# Shaping a minibinder against a bacterial thioesterase

Our target was a bacterial thioesterase: MTEMQITYRGVVHPWHCDIMGHMNVVWYVSKFDEAAWQFAAMMGLDNSYFIKKHMGIAAVQQNITYKSEITAGSAVTVRSGVLEIKEKTVRIVHEMRNDSTGAVAAVMILTVVHFNTQKRKSCPLPADIRKRGNEFMVQYDGVER

The starting minibinder was: SLRDTIHDIMLAVLRFIQKRFPDKVLINLNVPLDLENTDEDEVVLIVYPIFIDPDGNEVHVIIRGSMDKDGKIKVKILAQ

A model of the two together, with the target as the first chain:
């Protein structure tokens, strides 16, 4: 059983909050995006790979469930894992926790497609990237496989 | 890149949602991408937010966000 990887640590700043002191929903997305870049790099889907091989990834499905507010000054941790690897796609969970309360603040289920940027066409994940992705496989409660 | 474009459109939709639906609480956001509807001149996202209104009812909205080749983003409601 593989543990989820820490892919983001940060804080909620007052200027990212509404007048009620709650983090704006756009900043949930921004923090998830940082986590997604970090996790992709851990799998070998990093900028060097994209540039040298003329590859890319793109989100073909994103589902964000907003579970609770986070207030200014709270620390935030995102943890990530792989739910499913197909020939050309990877399905990933990102869990955002409010470290001040211990509560899950939001969950993002992300499916990315691997593609060749020169041909503008989806293509199979390389074997070494598939192997790294398999090392991050997790079971996550409330998400169907 | 397509990834960055999708991200930028998504942020624009969220800012639009906050202005258009200030009395509703966003509980879920679903963003499928149909690659067949994306071409070299325009990237299009159909975004499916779910809110809770002040009466406690779920409200489902369908929003189209797009970016043209010049980077101009447009957002509009398709269904409510």
């Amino acid at each position: 059983m593989t543990e989820m990887q820490i892919t983001y640590r940060g804080v909620v700043h007052p200027w990212h909050c509404d007048i009620m002191g709650h983090m704006n929903v756009v900043w949930y997305v921004s923090k998830f995006d940082e986590a997604a870049w970090q996790f992709a790099a851990m799998m070998g889907l990093d900028n060097s790979y994209f540039i040298k091989k003329h590859m890319g990834i793109a989100a073909v499905q994103q589902n964000i469930t907003y579970k609770s507010e986070i207030t200014a000054g709270s620390a935030v941790t995102v943890r990530s894992g792989v739910l499913e690897i197909k020939e050309k796609t990877v399905r990933i969970v990102h869990e955002m926790r409010n470290d001040s309360t211990g509560a899950v603040a939001a969950v993002m289920i992300l499916t990315v497609v691997h593609f060749n940027t020169q041909k503008r066409k989806s293509c199979p994940l390389p074997a070494d990237i598939r192997k790294r992705g398999n090392e991050f496989m997790v079971q996550y409660d409330g998400v169907e496989r | 890149s397509l990834r960055d474009t999708i991200h930028d459109i998504m942020l624009a939709v969220l800012r639009f949602i906050q202005k258009r639906f200030p009395d509703k609480v966003l509980i879920n956001l679903n963003v499928p991408l149909d690659l067949e509807n994306t071409d070299e001149d325009e990237v299009v996202l159909i975004v499916y937010p779910i809110f809770i209104d002040p009466d406690g009812n779920e409200v489902h909205v369908i929003i189209r966000g797009s970016m043209d080749k010049d980077g101009k983003i447009k957002v509009k409601i398709l269904a409510q």

Every structure and binding effect described here was a computational prediction, not a measurement.

## The binder's first helix and first strand

Carrying glutamine 18 to lysine, the binder was predicted to bind more weakly than its parent, meaning the best design so far, here the starting sequence. Gln18, on the binder's first helix, had hydrogen-bonded to target Asn24 and rested against Val25. Lysine only grazed the target's Asp18 and Asn24, so a positive charge apparently could not make up for the lost contacts. Gln18 stayed.

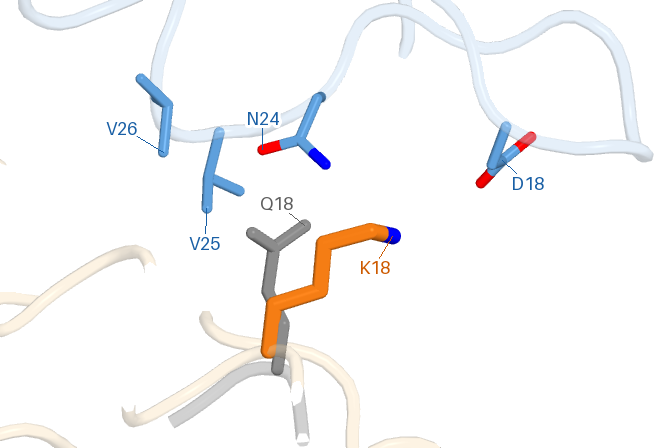
Glutamine 18 to lysine, with the old side chain in gray, the new one in orange, and target Asp18, Asn24, Val25 and Val26 in blue. Only one of the repeated predictions is pictured each time, with dashes for its possible hydrogen bonds; the discussion ignores those that don't recur across predictions.

The variant with leucine 26 to serine and leucine 29 to histidine was expected to be far less able to bind. On the binder's first strand, Leu26 had covered target Val25 and Tyr66, while Leu29 lay against target Ile64. The variant could not be placed reliably on the target and was dropped. Two polar replacements plausibly spoiled a hydrophobic patch.

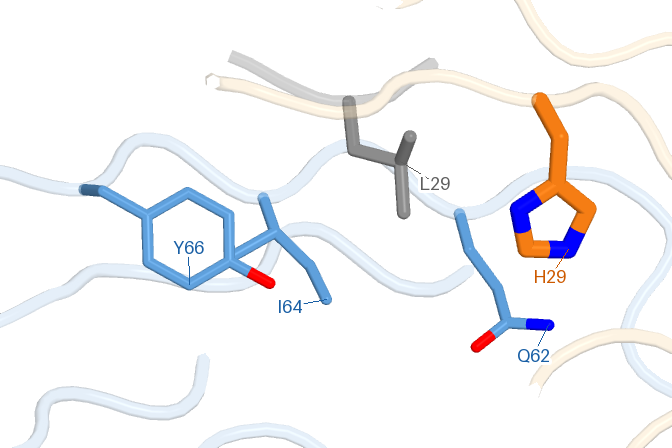
Leucine 29 to histidine, overlaid on the parent's pose, near target Gln62, Ile64 and Tyr66.

In terms of predicted binding, isoleucine 27 to valine with glutamate 40 to lysine made the binder inferior to the parent. Valine kept the backbone hydrogen bond to target Tyr66. The binder's Glu40 had brushed target Arg120, whereas lysine found no lasting contact. Charge repulsion may have contributed, but neither replacement was tested alone, and neither was kept.

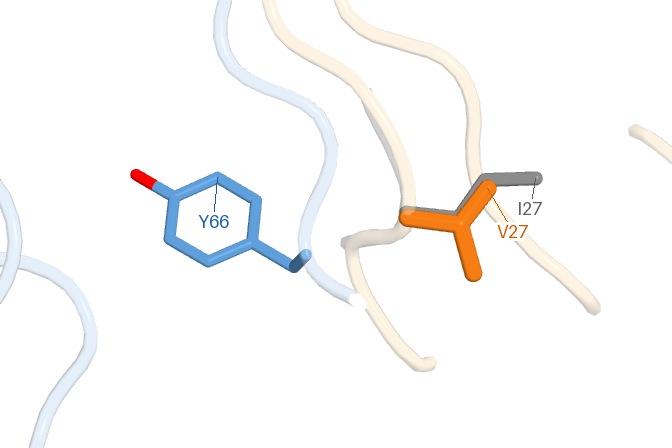
Isoleucine 27 to valine, beside target Tyr66.

For arginine 3 to phenylalanine with asparagine 28 to phenylalanine, the predicted change in binding was a decrease. Binder position 3 still met target Trp37 but lost Ile57. The binder's Asn28 had hydrogen-bonded to target Asn63, Thr65 and the Ile64 backbone. Phenylalanine lay over those residues and reached Arg145, but its ring could not make such bonds. With contacts shifting elsewhere too, the cause was uncertain. The parent stood.

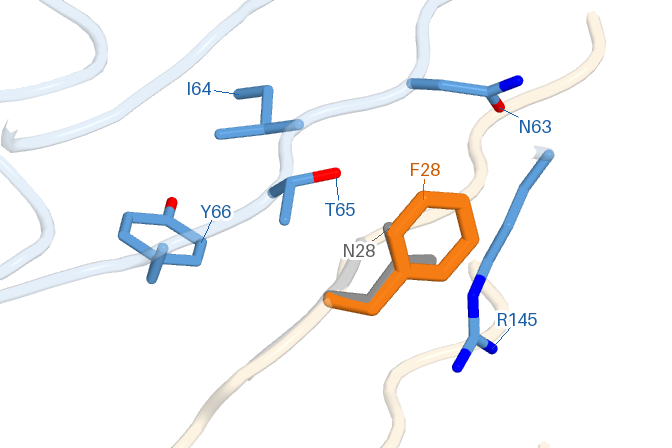
Asparagine 28 to phenylalanine, among target Asn63, Ile64, Thr65 and Arg145.

## Around the target's Asp33 and Tyr66

Next came arginine 3 to tyrosine with arginine 15 to leucine, a large regression from the parent in predicted binding. The binder's Tyr3 kept target Trp37, lost Ile57 and gained a hydrogen bond to Asp33, while its Leu15 touched target Val26 as arginine had. These contacts did not explain so large a loss. Both arginines stayed.

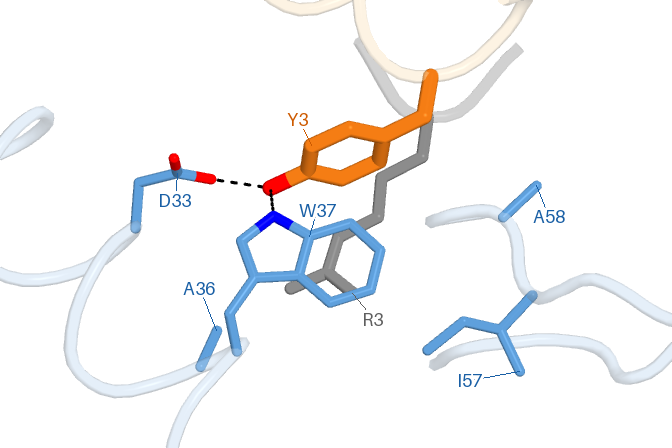
Arginine 3 to tyrosine, near target Asp33, Trp37 and Ile57.

With histidine 7 to tyrosine and aspartate 55 to lysine, the design was predicted to be a stronger binder than the parent. The binder's His7 had touched only target Asp33, whereas the larger tyrosine ring spread across Val29, Ser30 and Asp33 on the target's helix. Binder position 55 made no stable contact either way, so that broader coverage seemed the likelier cause. Both replacements passed into the new parent.

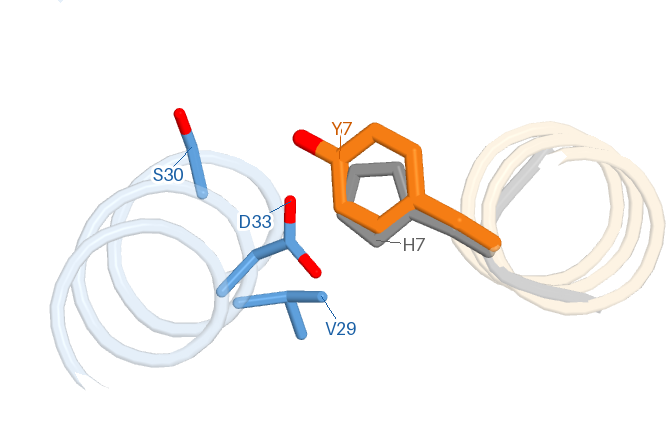
Histidine 7 to tyrosine, with target Val29, Ser30 and Asp33.

Leucine 11 to phenylalanine, together with leucine 26 to glutamine, was expected to leave the binder much less able to bind. Its Leu11 had sat against target Val29, and its Leu26 against target Val25 and Tyr66. No trustworthy pose emerged, so crowding by the ring and lost hydrophobic contact were only possible explanations. The pair was discarded.

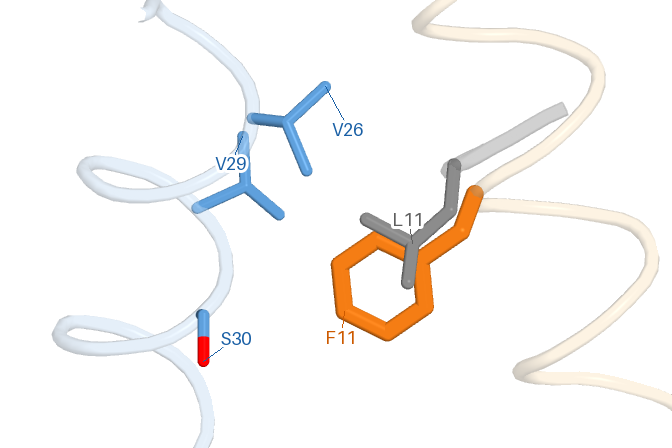
Leucine 11 to phenylalanine, near target Val26, Val29 and Ser30.

Isoleucine 6 to leucine with isoleucine 27 to leucine was predicted to make a far inferior binder. Binder position 6 only skimmed the target before and after, and position 27 kept its backbone bond to target Tyr66. Elsewhere, though, the binder's Leu2 lost target Ala58 and its Tyr7 lost target Val29. Moving the side chains' branch points may have shifted how the helix sat. Both isoleucines were retained.

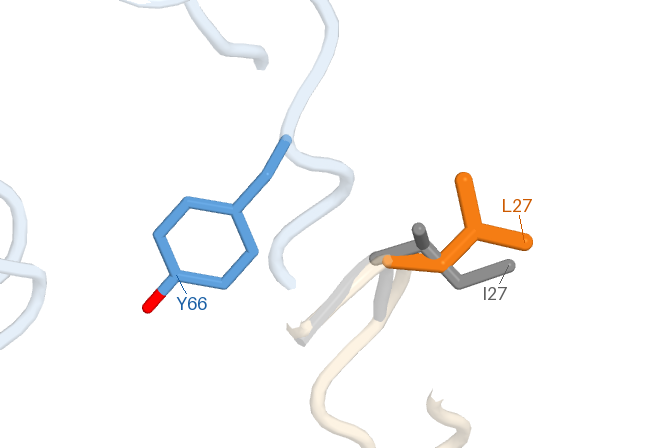
Isoleucine 27 to leucine, beside target Tyr66.

For leucine 2 to alanine with leucine 26 to glutamine, the computed change in binding was a steep decrease. In the parent, Leu2 nestled against target Ala58 and Phe115, and Leu26 against target Val25 and Tyr66. The variant's placement was unreliable, but shrinking one leucine and making the other polar plausibly weakened both patches. Neither replacement went forward.

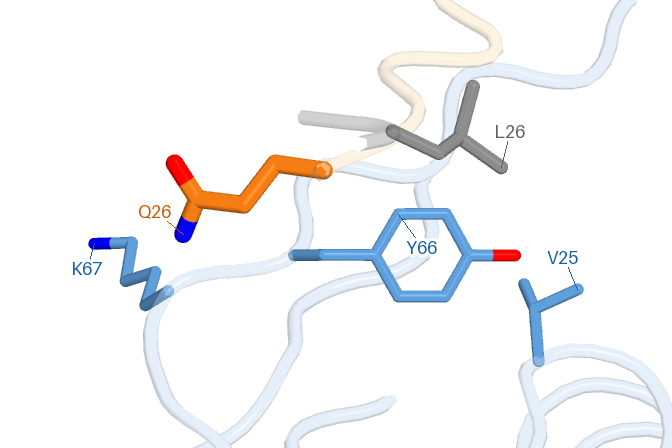
Leucine 26 to glutamine, near target Val25, Tyr66 and Lys67.

Then came arginine 3 to histidine with glutamine 18 to asparagine, a predicted improvement on the parent's binding. The parent's Arg3 had simply leaned on target Trp37. Histidine, whose ring can both donate and accept hydrogen bonds, kept that contact and added such bonds to target Asp33 and Trp37. The binder's shorter Asn18 still bonded to target Asn24 but let go of Val25. The new bonds offered a reasonable explanation, although the replacements were only tested together. This design became the parent.

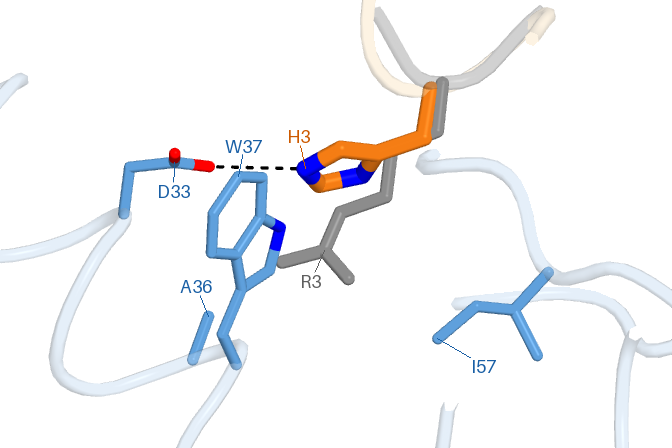
Arginine 3 to histidine, with target Asp33, Ala36, Trp37 and Ile57.

## Along the target's strands

Carrying leucine 29 to alanine, the binder was expected to be far weaker than its parent. The backbone hydrogen bond to target Ile64 survived, but side-chain packing against that residue vanished, and the binder's Met10 lost target Gln62. Because this replacement came alone, we could infer that backbone pairing needed support from a sizeable hydrophobic side chain here. Leu29 stayed.

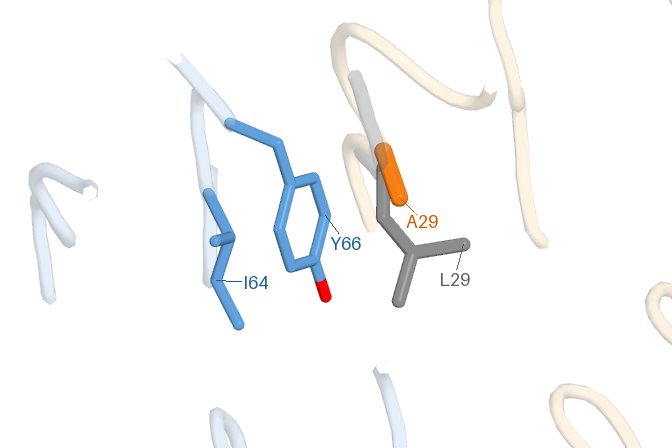
Leucine 29 to alanine, beside target Ile64 and Tyr66.

The leucine 2 to phenylalanine variant was modelled as less able to bind than the parent. The ring kept target Ala58 but lost Phe115, and the binder's Glu40 came away from target Arg120. A flexible, branched leucine apparently fitted this spot better than a flat ring, and it was kept.

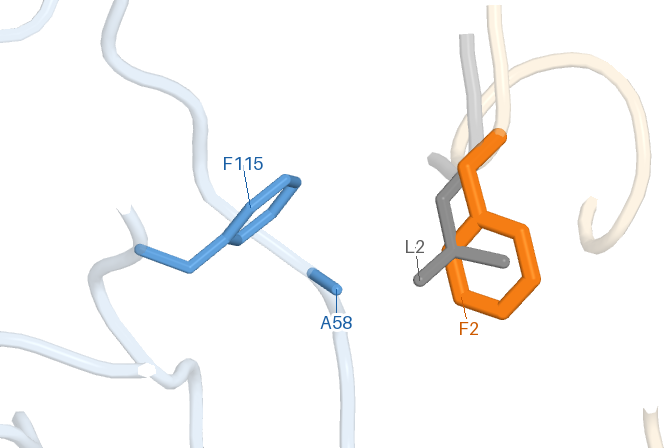
Leucine 2 to phenylalanine, with target Ala58 and Phe115.

As for leucine 2 to tyrosine with leucine 26 to valine, the pair made predicted binding far inferior to the parent's. Tyrosine, like phenylalanine, missed target Phe115, and the shorter valine reached target Tyr66 but no longer Val25. New contacts appeared along the binder's strand and the following loop, yet its Met10, Leu11 and Glu40 lost packing. The design was set aside.

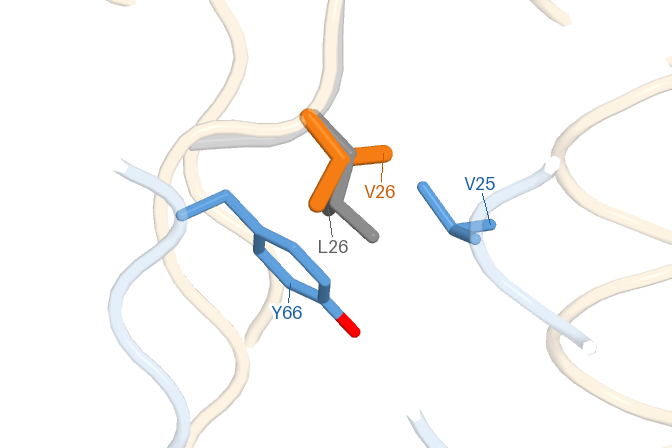
Leucine 26 to valine, near target Val25 and Tyr66.

With asparagine 28 to aspartate and asparagine 30 to aspartate, the modelled change in binding was a large decrease. Binder position 28 lost its hydrogen bond to the backbone of target Ile64, and position 30 lost its bond to target Asn63. Asparagine can donate hydrogen bonds, whereas aspartate normally only accepts them and is costlier to take out of water, which likely mattered here. The asparagines remained.

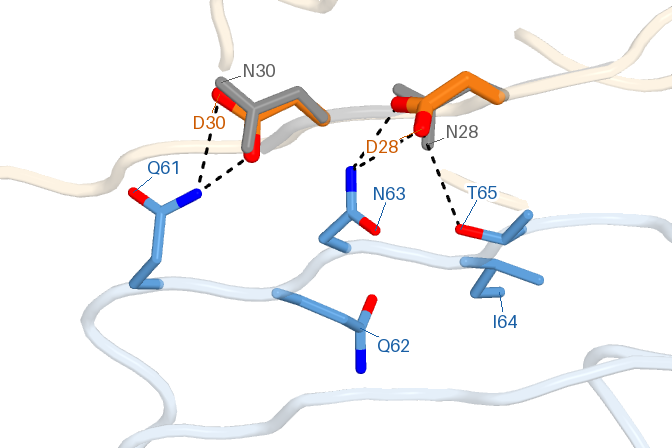
Asparagines 28 and 30 to aspartate, alongside target Gln61 through Thr65.

Aspartate 4 to glutamate with leucine 26 to valine followed, a marked regression from the parent in computed binding. Binder position 4 had no persistent target contact in either form. Valine again fell short of target Val25, and the binder's Leu11 again lost target Val29. That repetition suggested, without proving, that leucine's reach mattered at position 26. The parent was unchanged.

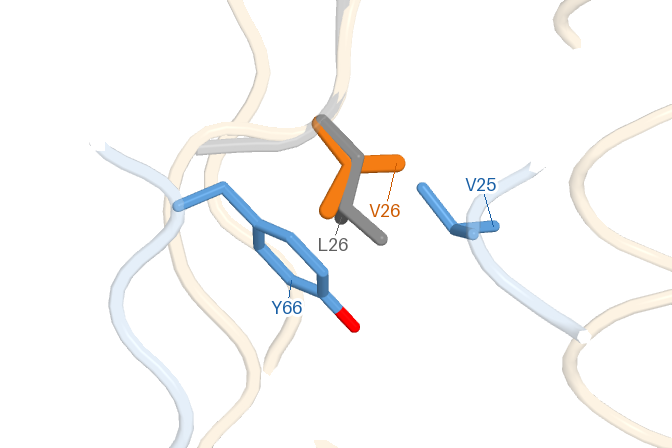
Leucine 26 to valine, with target Val25 and Tyr66.

## The loop beyond the binder's first strand

Carrying aspartate 39 to asparagine, the design was predicted to bind more strongly than the parent, and the replacement was kept. Neither side chain held a steady contact with the target, so the contacts did not explain the gain. Removing a negative charge may have influenced the loop indirectly.

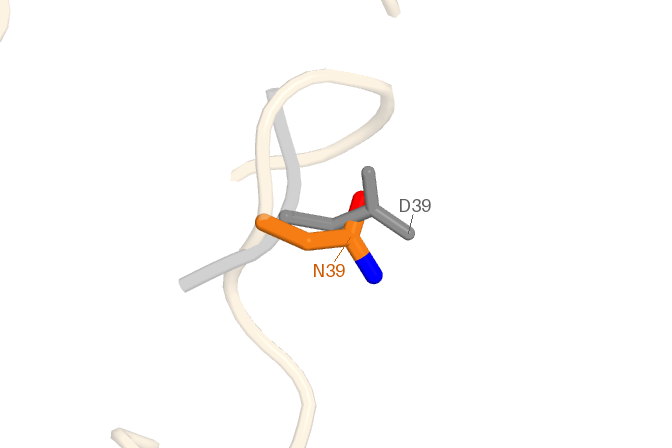
Aspartate 39 to asparagine, with no target residue near enough to be drawn.

## The interface as a whole

That design was the best overall, predicted to bind far better than the start: SLHDTIYDIMLAVLRFINKRFPDKVLINLNVPLDLENTNEDEVVLIVYPIFIDPKGNEVHVIIRGSMDKDGKIKVKILAQ

It carried arginine 3 to histidine, histidine 7 to tyrosine, glutamine 18 to asparagine, aspartate 39 to asparagine and aspartate 55 to lysine.

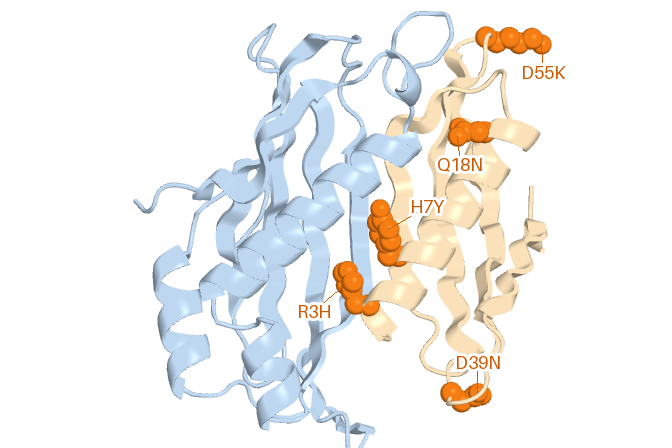
The final complex, with the target in pale blue, the binder in pale orange and the replaced side chains as orange spheres.

So what did this target want? The predictions favored a binder that paired with its exposed strand, with backbone hydrogen bonds from binder positions 27, 29, 31 and 33 to target Tyr66, Ile64, Gln62 and Val60. Along that binder strand, they favored leucines at 26 and 29 for hydrophobic reach, and neutral amides at 28 and 30 for hydrogen bonding.

On the binder's helix, they favored leucine at 2 against target Ala58 and Phe115, histidine at 3 against Asp33 and Trp37, tyrosine at 7, which in the final model also hydrogen-bonded to Ser30, and an amide at 18 facing Asn24. The binder's hydrophobic Met10, Leu11 and Leu14 gathered around target Val29. In its loop, asparagine was preferred at 39, and Glu40 ended in a salt bridge with target Arg120.

The predictions argued against alanine at binder position 29, aromatic rings at 2 and lysine at 18. Less certainly, since these came paired with other replacements, they also disfavored shorter or polar residues at 26, aspartates at 28 and 30, and even conservative departures from isoleucine at 27.